Client: An arginine sits on a strand at this site on the Spirosoma TumE family toxin-antitoxin protein. How does my antibody Fv meet it?

Target: MKLRIEFIDESVLYTNEYITSTIRKYAFQWQTASDSWLVRWDNVPHFPKIASFPHHRHDYRTGQEVVTDSFDVVLIDVLIYIGDQLQKA

Starting Fv: VH: QVQLQESGPGLVKPSETLSLTCTVSGGSINSGIDYWGWIRQPPGKGLEWIGSIFYGGYTNYNPSLKSRVTISVDTSKNQFSLKMNSMTAADTAVYYCARILVELKKPGSLKLLPAFEYWGQGTLVTVSS VL: QSALTQPPSVSGAPGQRVAISCTGSSANIGAFSYVHWYQQLPRTAPKLLIYGNNKRPSGVPDRFSGSQSGTSASLVITGLQPEDEADYFCQSFELSRFQFVFGTGTKVTVL

Co-folded model of the target and the binder:
Amino acid sequence: MKLRIEFIDESVLYTNEYITSTIRKYAFQWQTASDSWLVRWDNVPHFPKIASFPHHRHDYRTGQEVVTDSFDVVLIDVLIYIGDQLQKA
Amino acid sequence: QVQLQESGPGLVKPSETLSLTCTVSGGSINSGIDYWGWIRQPPGKGLEWIGSIFYGGYTNYNPSLKSRVTISVDTSKNQFSLKMNSMTAADTAVYYCARILVELKKPGSLKLLPAFEYWGQGTLVTVSS
Amino acid sequence: QSALTQPPSVSGAPGQRVAISCTGSSANIGAFSYVHWYQQLPRTAPKLLIYGNNKRPSGVPDRFSGSQSGTSASLVITGLQPEDEADYFCQSFELSRFQFVFGTGTKVTVL
Repeated sequence: MKLRIEFIDESVLYTNEYITSTIRKYAFQWQTASDSWLVRWDNVPHFPKIASFPHHRHDYRTGQEVVTDSFDVVLIDVLIYIGDQLQKA
Repeated sequence: QVQLQESGPGLVKPSETLSLTCTVSGGSINSGIDYWGWIRQPPGKGLEWIGSIFYGGYTNYNPSLKSRVTISVDTSKNQFSLKMNSMTAADTAVYYCARILVELKKPGSLKLLPAFEYWGQGTLVTVSS
Repeated sequence: QSALTQPPSVSGAPGQRVAISCTGSSANIGAFSYVHWYQQLPRTAPKLLIYGNNKRPSGVPDRFSGSQSGTSASLVITGLQPEDEADYFCQSFELSRFQFVFGTGTKVTVL
């Protein structure tokens, strides 16, 4: 399932989820209105040394990519996070 | 146009479980971005959101009710349901089901509003010995 | 869960203008959340009257209008008619908690 969700500040979340009886793959990517990357959550197994492997989070907001731990997020977890960030901005 | 109708018992004894069903007609319950909710209104009082179910089966509940509420969907019957455990006299209310509106910009692209677009007619549930 | 604050009642004569306020916080009303309004006629279910701060669904007369500024919203009824006598509720959505929030409700009386 793929969605594009626009927020009140015109930032956008792109969602991609693939779910079977045995596998869940996901990518959630939050971007500015001008398509600058903010935060991405996914479980692509590229970072085997992250404690939450395969789940991880990319943060681009400091100007460089920072990869950290992330729990196995669902869409609602990401929407709540974005809502909290919009409230703080 | 989508229409909603609540069904279930009008009388529930204290401590028992309320079970209500909302039947959807004039549209499919599983027709893209599905968002459904339950709201209640004690006689002469305001509206209280009980809970909702978002596409993909994600439920979210009013924190004051969360411990005793379950919302589920039966796509084969075009229905969604509310169960509320441990009923008391304070739970006497008209119970409404509703379709929740998001603003579609184009296929696969939306803004979250969300608003309660279509409401059932409501069903009075009285909790009494 | 907190409620949005509305006056308990407002009144007006036929043809007059009435306004209903809806006050919340930056978390549930403001530049970050939309406000919606419902009309509830006596002994009936609520009906969506205004959504997205100021949009009218099909069939809602243009004498009903909505606006939002700061942490408050307003529903205005111009040309007040006897059939407008009803309860009116605002509603917002707190995205940071994924929760719906209703206003306390306002009874409009037509004199």

Consultant: Numbering each chain sequentially, that is target R4. Heavy-chain G108, S109 and L110 hydrogen-bond to it, while light-chain L95, S96 and F98 cover a target helix. All structures and binding outcomes here are computed, with no experiment behind them.

Client: What about heavy-chain L to E at position 110 and K to R at 111, with light-chain F to Y at 32?

Consultant: This candidate is predicted to impair binding severely, and no reliable pose emerges. Putting a charge against hydrophobic target I5, where heavy-chain L110 rests, may be costly.

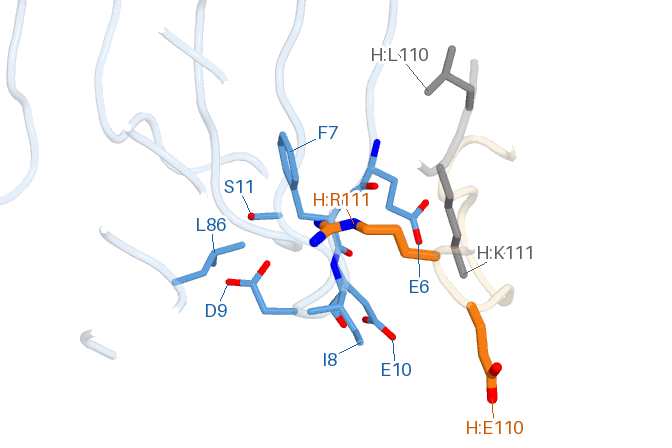
Heavy-chain K to R at 111 and L to E at 110, overlaid on the earlier pose, with old side chains gray, new ones orange and target residues, including E6 and I8, blue. Here and below, any dashes link polar atoms that lie close in one sampled model; a bond that most other predictions lack is treated as absent in the text.

Client: And heavy-chain L to I at position 110, with light-chain F to Y at 32 and E to I at 94?

Consultant: These are predicted to improve binding and become the incumbent. Heavy-chain I110 keeps the backbone bonds to target R4 and E6 and still touches I5, now joined by heavy-chain L112. Light-chain Y32 adds target I8 and D9 to its L86 contact, while position 94 makes no lasting contact. No substitution earns sole credit.

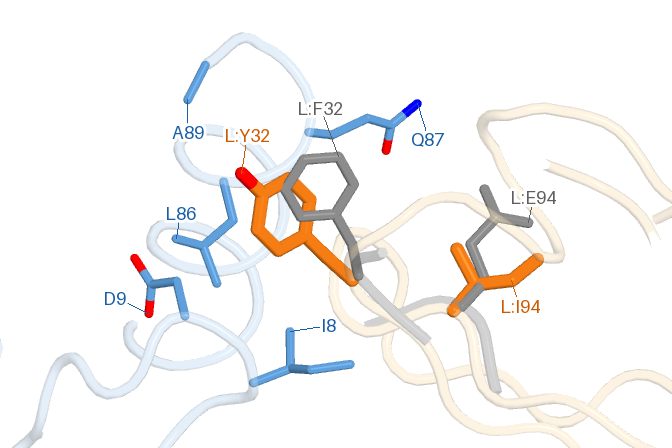
Light-chain F to Y at 32 and E to I at 94, with target I8, D9 and L86.

Client: Heavy-chain Y to W at position 55, with light-chain Y to W at 34 and S to T at 96?

Consultant: Expect badly impaired binding. Both tryptophans find hydrophobic partners, but light-chain T96 loses the hydrogen bond to target Q87. Heavy-chain L112 also leaves target I5 and L79, and heavy-chain K105 replaces K111 in a salt bridge with target E6.

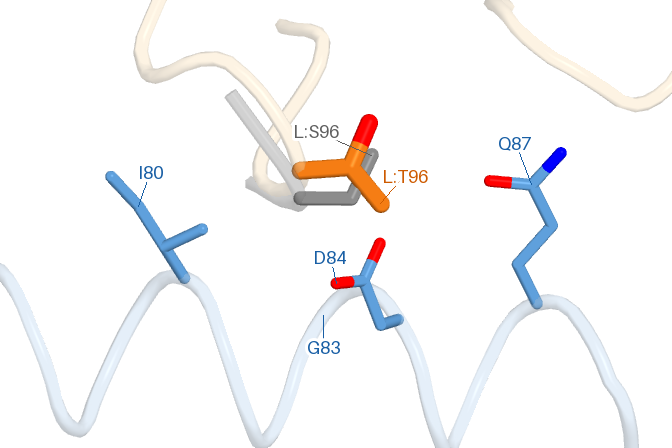
Light-chain S to T at 96, with target G83, D84 and Q87.

Client: Heavy-chain G to M at position 108 and L to I at 112, plus light-chain Y to N at 32?

Consultant: They are predicted to impair binding greatly. The pose shifts: heavy-chain M108 loses glycine's backbone bond to target R4, heavy-chain I112 only grazes target I76, and light-chain N32 disengages. Perhaps the loop needs glycine's flexibility.

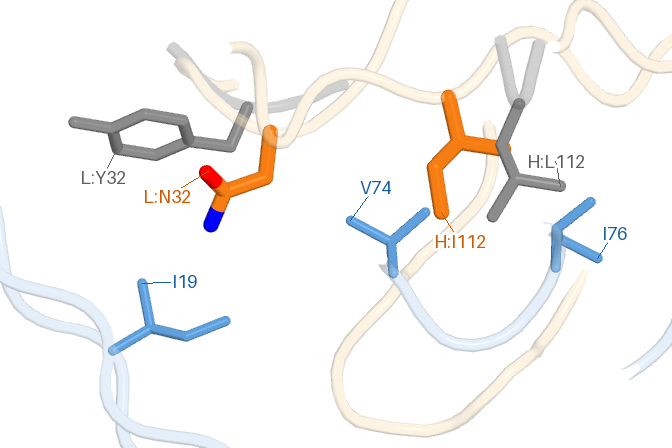
Light-chain Y to N at 32 and heavy-chain L to I at 112, with the old binder overlaid on the new pose near target V74 and I76.

Client: How about heavy-chain I to G at position 33 and I to L at 110, with light-chain L to G at 95?

Consultant: A large impairment is predicted, without a dependable pose. The starting design accommodates that leucine, so suspicion falls on the glycines, which remove side chains covering target L3, F7 and L79.

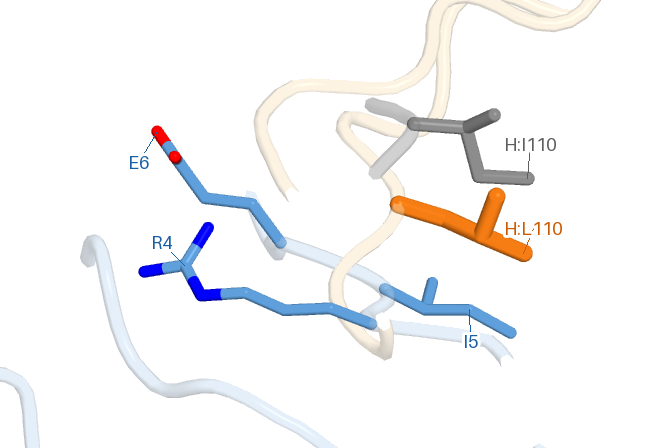
Heavy-chain I to L at 110, overlaid on the earlier pose by target R4, I5 and E6.

Client: Heavy-chain I to Y at position 110, with light-chain S to G at 96 and F to A at 98?

Consultant: This set is predicted to impair binding sharply, leaving the pose uncertain. The light chain gives up the hydroxyl near target Q87 and the ring covering target I76, L79 and I80, plausibly loosening its hold on the helix.

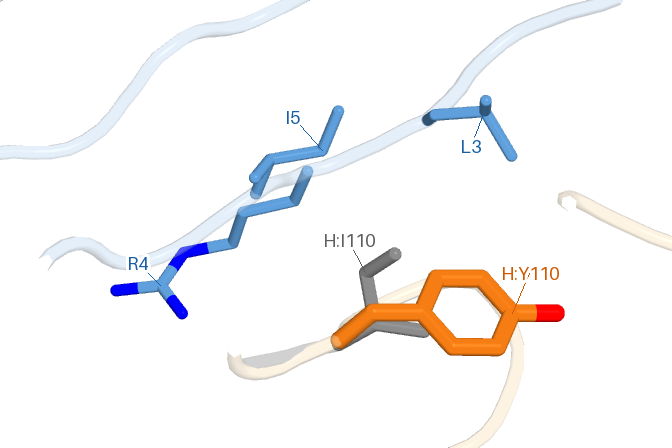
Heavy-chain I to Y at 110, with target L3, R4 and I5.

Client: Within the light chain, A to K at position 27, Y to I at 32 and L to I at 95?

Consultant: That is predicted to impair binding. K27 and I32 reach target Q87, but I32 drops target I8 and D9, and I95 drops target L79. Leucine's shape may fit that hydrophobic patch better.

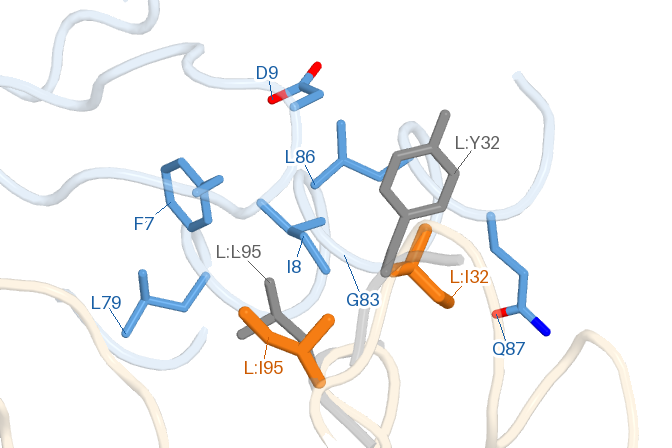
Light-chain Y to I at 32 and L to I at 95, with target F7, L79 and L86.

Client: Heavy-chain Y to S at position 55 and light-chain L to Q at 95?

Consultant: Predicted binding is much impaired, and no trustworthy pose remains. Polar groups replace the ring against target M1 and the leucine against target F7 and L79; either could upset hydrophobic packing.

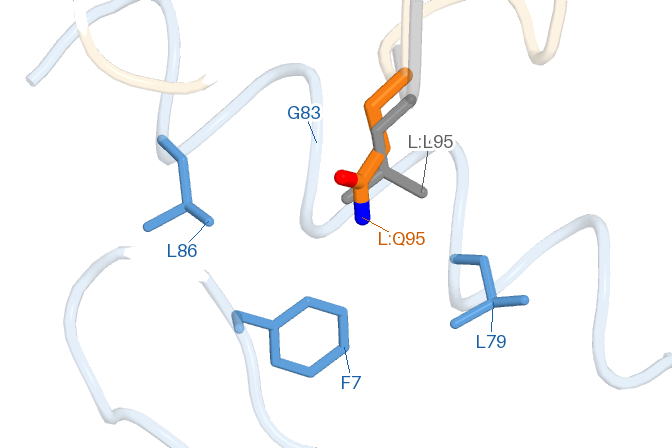
Light-chain L to Q at 95, with target F7, L79 and G83.

Client: What of heavy-chain I to L at position 33, with light-chain S to D at 96 and R to A at 97?

Consultant: Together they are predicted to impair binding heavily. The pose is unresolved, but aspartate replaces a serine lying against target D84 while a neighboring positive charge disappears, so repulsion is plausible.

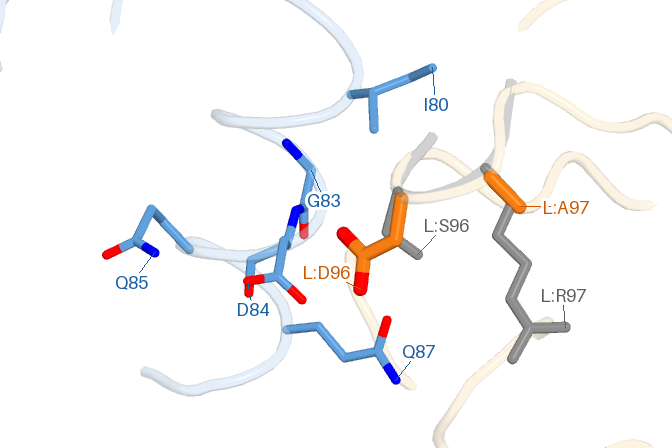
Light-chain S to D at 96 and R to A at 97, overlaid on the earlier pose by target I80, D84 and Q87.

Client: Light-chain Y to N at position 34 and S to G at 96?

Consultant: The pair is predicted to impair binding. N34 only brushes target I8, where tyrosine packs, and G96 loses the bond to target Q87. The salt bridge from heavy-chain K111 to target E6 also goes. These smaller residues probably lack reach.

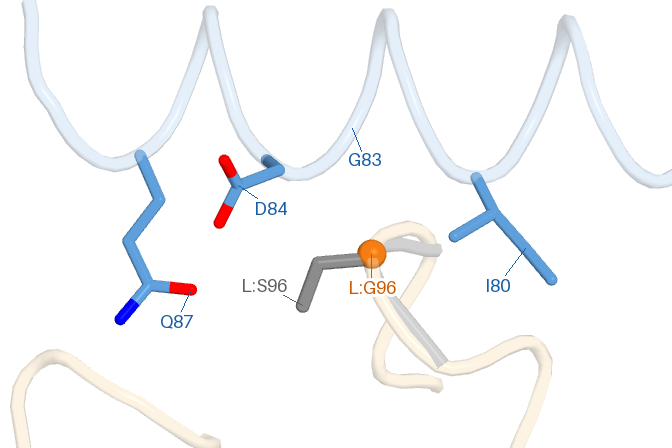
Light-chain S to G at 96, with target G83, D84 and Q87.

Client: Heavy-chain G to L at position 32 and light-chain Y to M at 32?

Consultant: Predicted binding is about unchanged, so the incumbent stays. Methionine preserves tyrosine's contacts. The leucine gains target M1, perhaps offset by heavy-chain I33 leaving target L3.

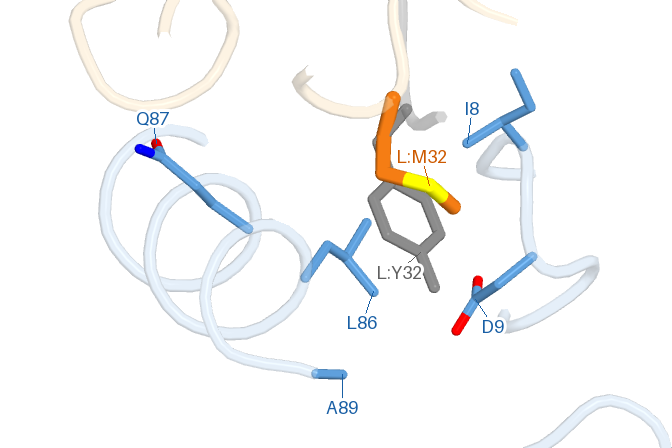
Light-chain Y to M at 32, with target I8, D9 and L86.

Client: Heavy-chain I to Y at position 110 and light-chain Y to S at 32?

Consultant: This candidate is predicted to improve binding and becomes the incumbent. Heavy-chain Y110 keeps its backbone bonds and rests on target L3 instead of I5. Heavy-chain F54 gains target L79 as heavy-chain L112 withdraws, and light-chain S32 retains only target L86. These trades do not clearly explain the gain, but the outcome suggests that the earlier Y110 candidate suffers from its light-chain substitutions.

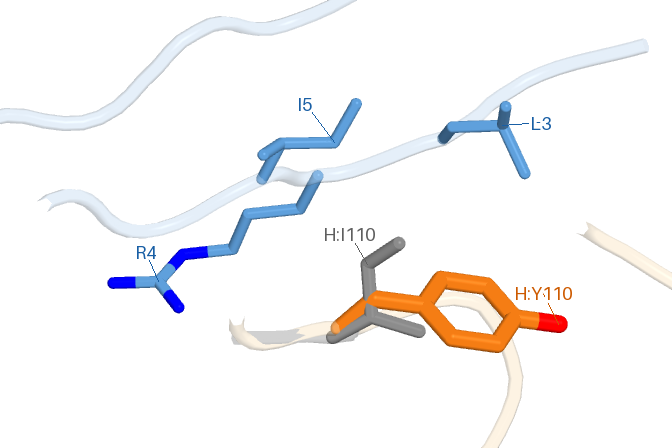
Heavy-chain I to Y at 110, with target L3, R4 and I5.

Client: Heavy-chain S to T at position 109 and L to A at 112, with light-chain A to P at 31?

Consultant: The prediction is severely impaired binding, with no settled pose. Threonine's branching may disturb serine's hydrogen bond to target R4. The other positions hardly meet the target, but could shape their loops.

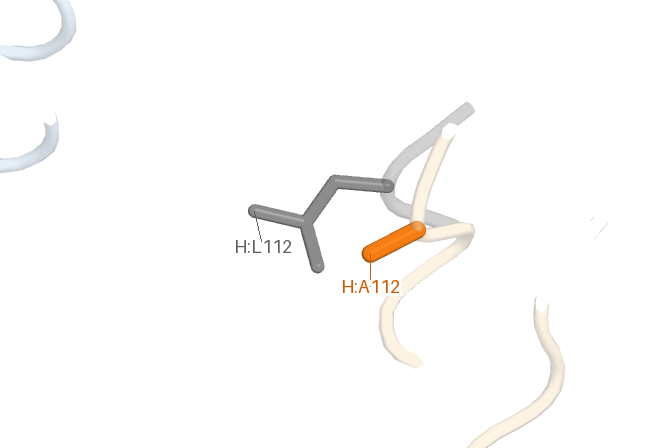
Heavy-chain L to A at 112, overlaid on the earlier pose.

Client: Heavy-chain L to A at position 112 with light-chain F to M at 98?

Consultant: These are predicted to impair binding greatly. The Fv sits differently, with heavy-chain A112 at target I76 and D77, and light-chain M98 missing phenylalanine's contacts with target L79 and I80. Either original side chain might steady the incumbent's pose.

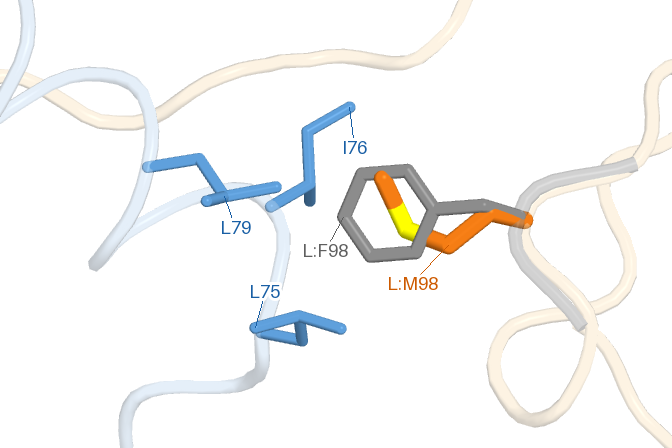
Light-chain F to M at 98, with the old binder overlaid on the new pose near target L75, I76 and L79.

Client: Heavy-chain Y to R at position 55 and Y to L at 110, with light-chain S to N at 96?

Consultant: The combination is predicted to impair binding. Arginine trades packing against target L75 for a salt bridge with E17, leucine returns to target I5, and asparagine adds a hydrogen bond to target D84. However, heavy-chain F54 loses target L79 and light-chain F98 loses target I80. The polar gains may not repay the lost packing.

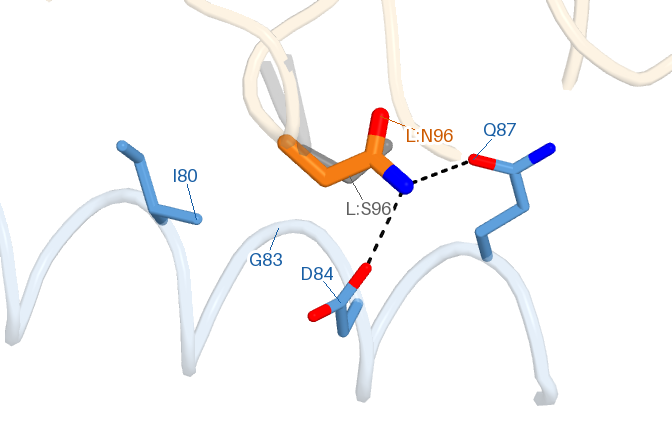
Light-chain S to N at 96, with target G83, D84 and Q87.

Client: Which design comes out best?

Consultant: The incumbent, which is predicted to improve binding over the start. It carries heavy-chain L to Y at position 110, plus light-chain F to S at 32 and E to I at 94.

Its sequence: VH: QVQLQESGPGLVKPSETLSLTCTVSGGSINSGIDYWGWIRQPPGKGLEWIGSIFYGGYTNYNPSLKSRVTISVDTSKNQFSLKMNSMTAADTAVYYCARILVELKKPGSYKLLPAFEYWGQGTLVTVSS VL: QSALTQPPSVSGAPGQRVAISCTGSSANIGASSYVHWYQQLPRTAPKLLIYGNNKRPSGVPDRFSGSQSGTSASLVITGLQPEDEADYFCQSFILSRFQFVFGTGTKVTVL

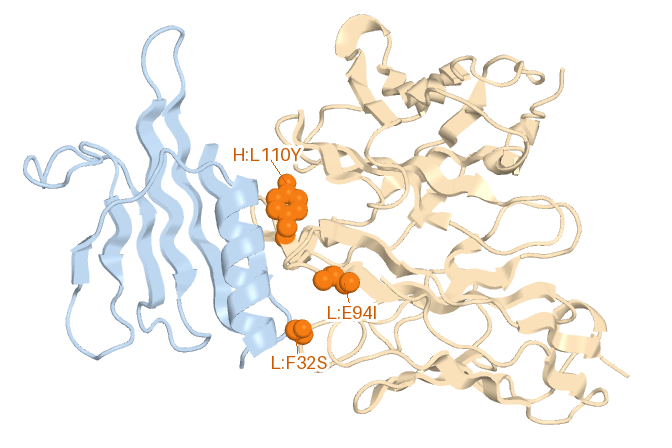
The final complex, with the target pale blue, the binder pale orange and side chains differing from the start as orange spheres.

Client: What does this target want from a binder?

Consultant: The predictions favor backbone pairing with target R4 and E6 through heavy-chain G108 and a bulky, uncharged residue at 110, supported by S109. Along the helix, they favor hydrophobic cover from light-chain L95 and F98 and heavy-chain aromatics at 54, 55 and 58, with small, polar light-chain S96 bonding to target Q87. Heavy-chain I33 and light-chain Y34 cover target L3 and I8 respectively, while light-chain position 32 tolerates variety.

Because the substitutions come in groups, these preferences are inferences. They argue against shrinking the hydrophobic anchors, altering heavy-chain L112, or placing acidic side chains beside target I5 or D84.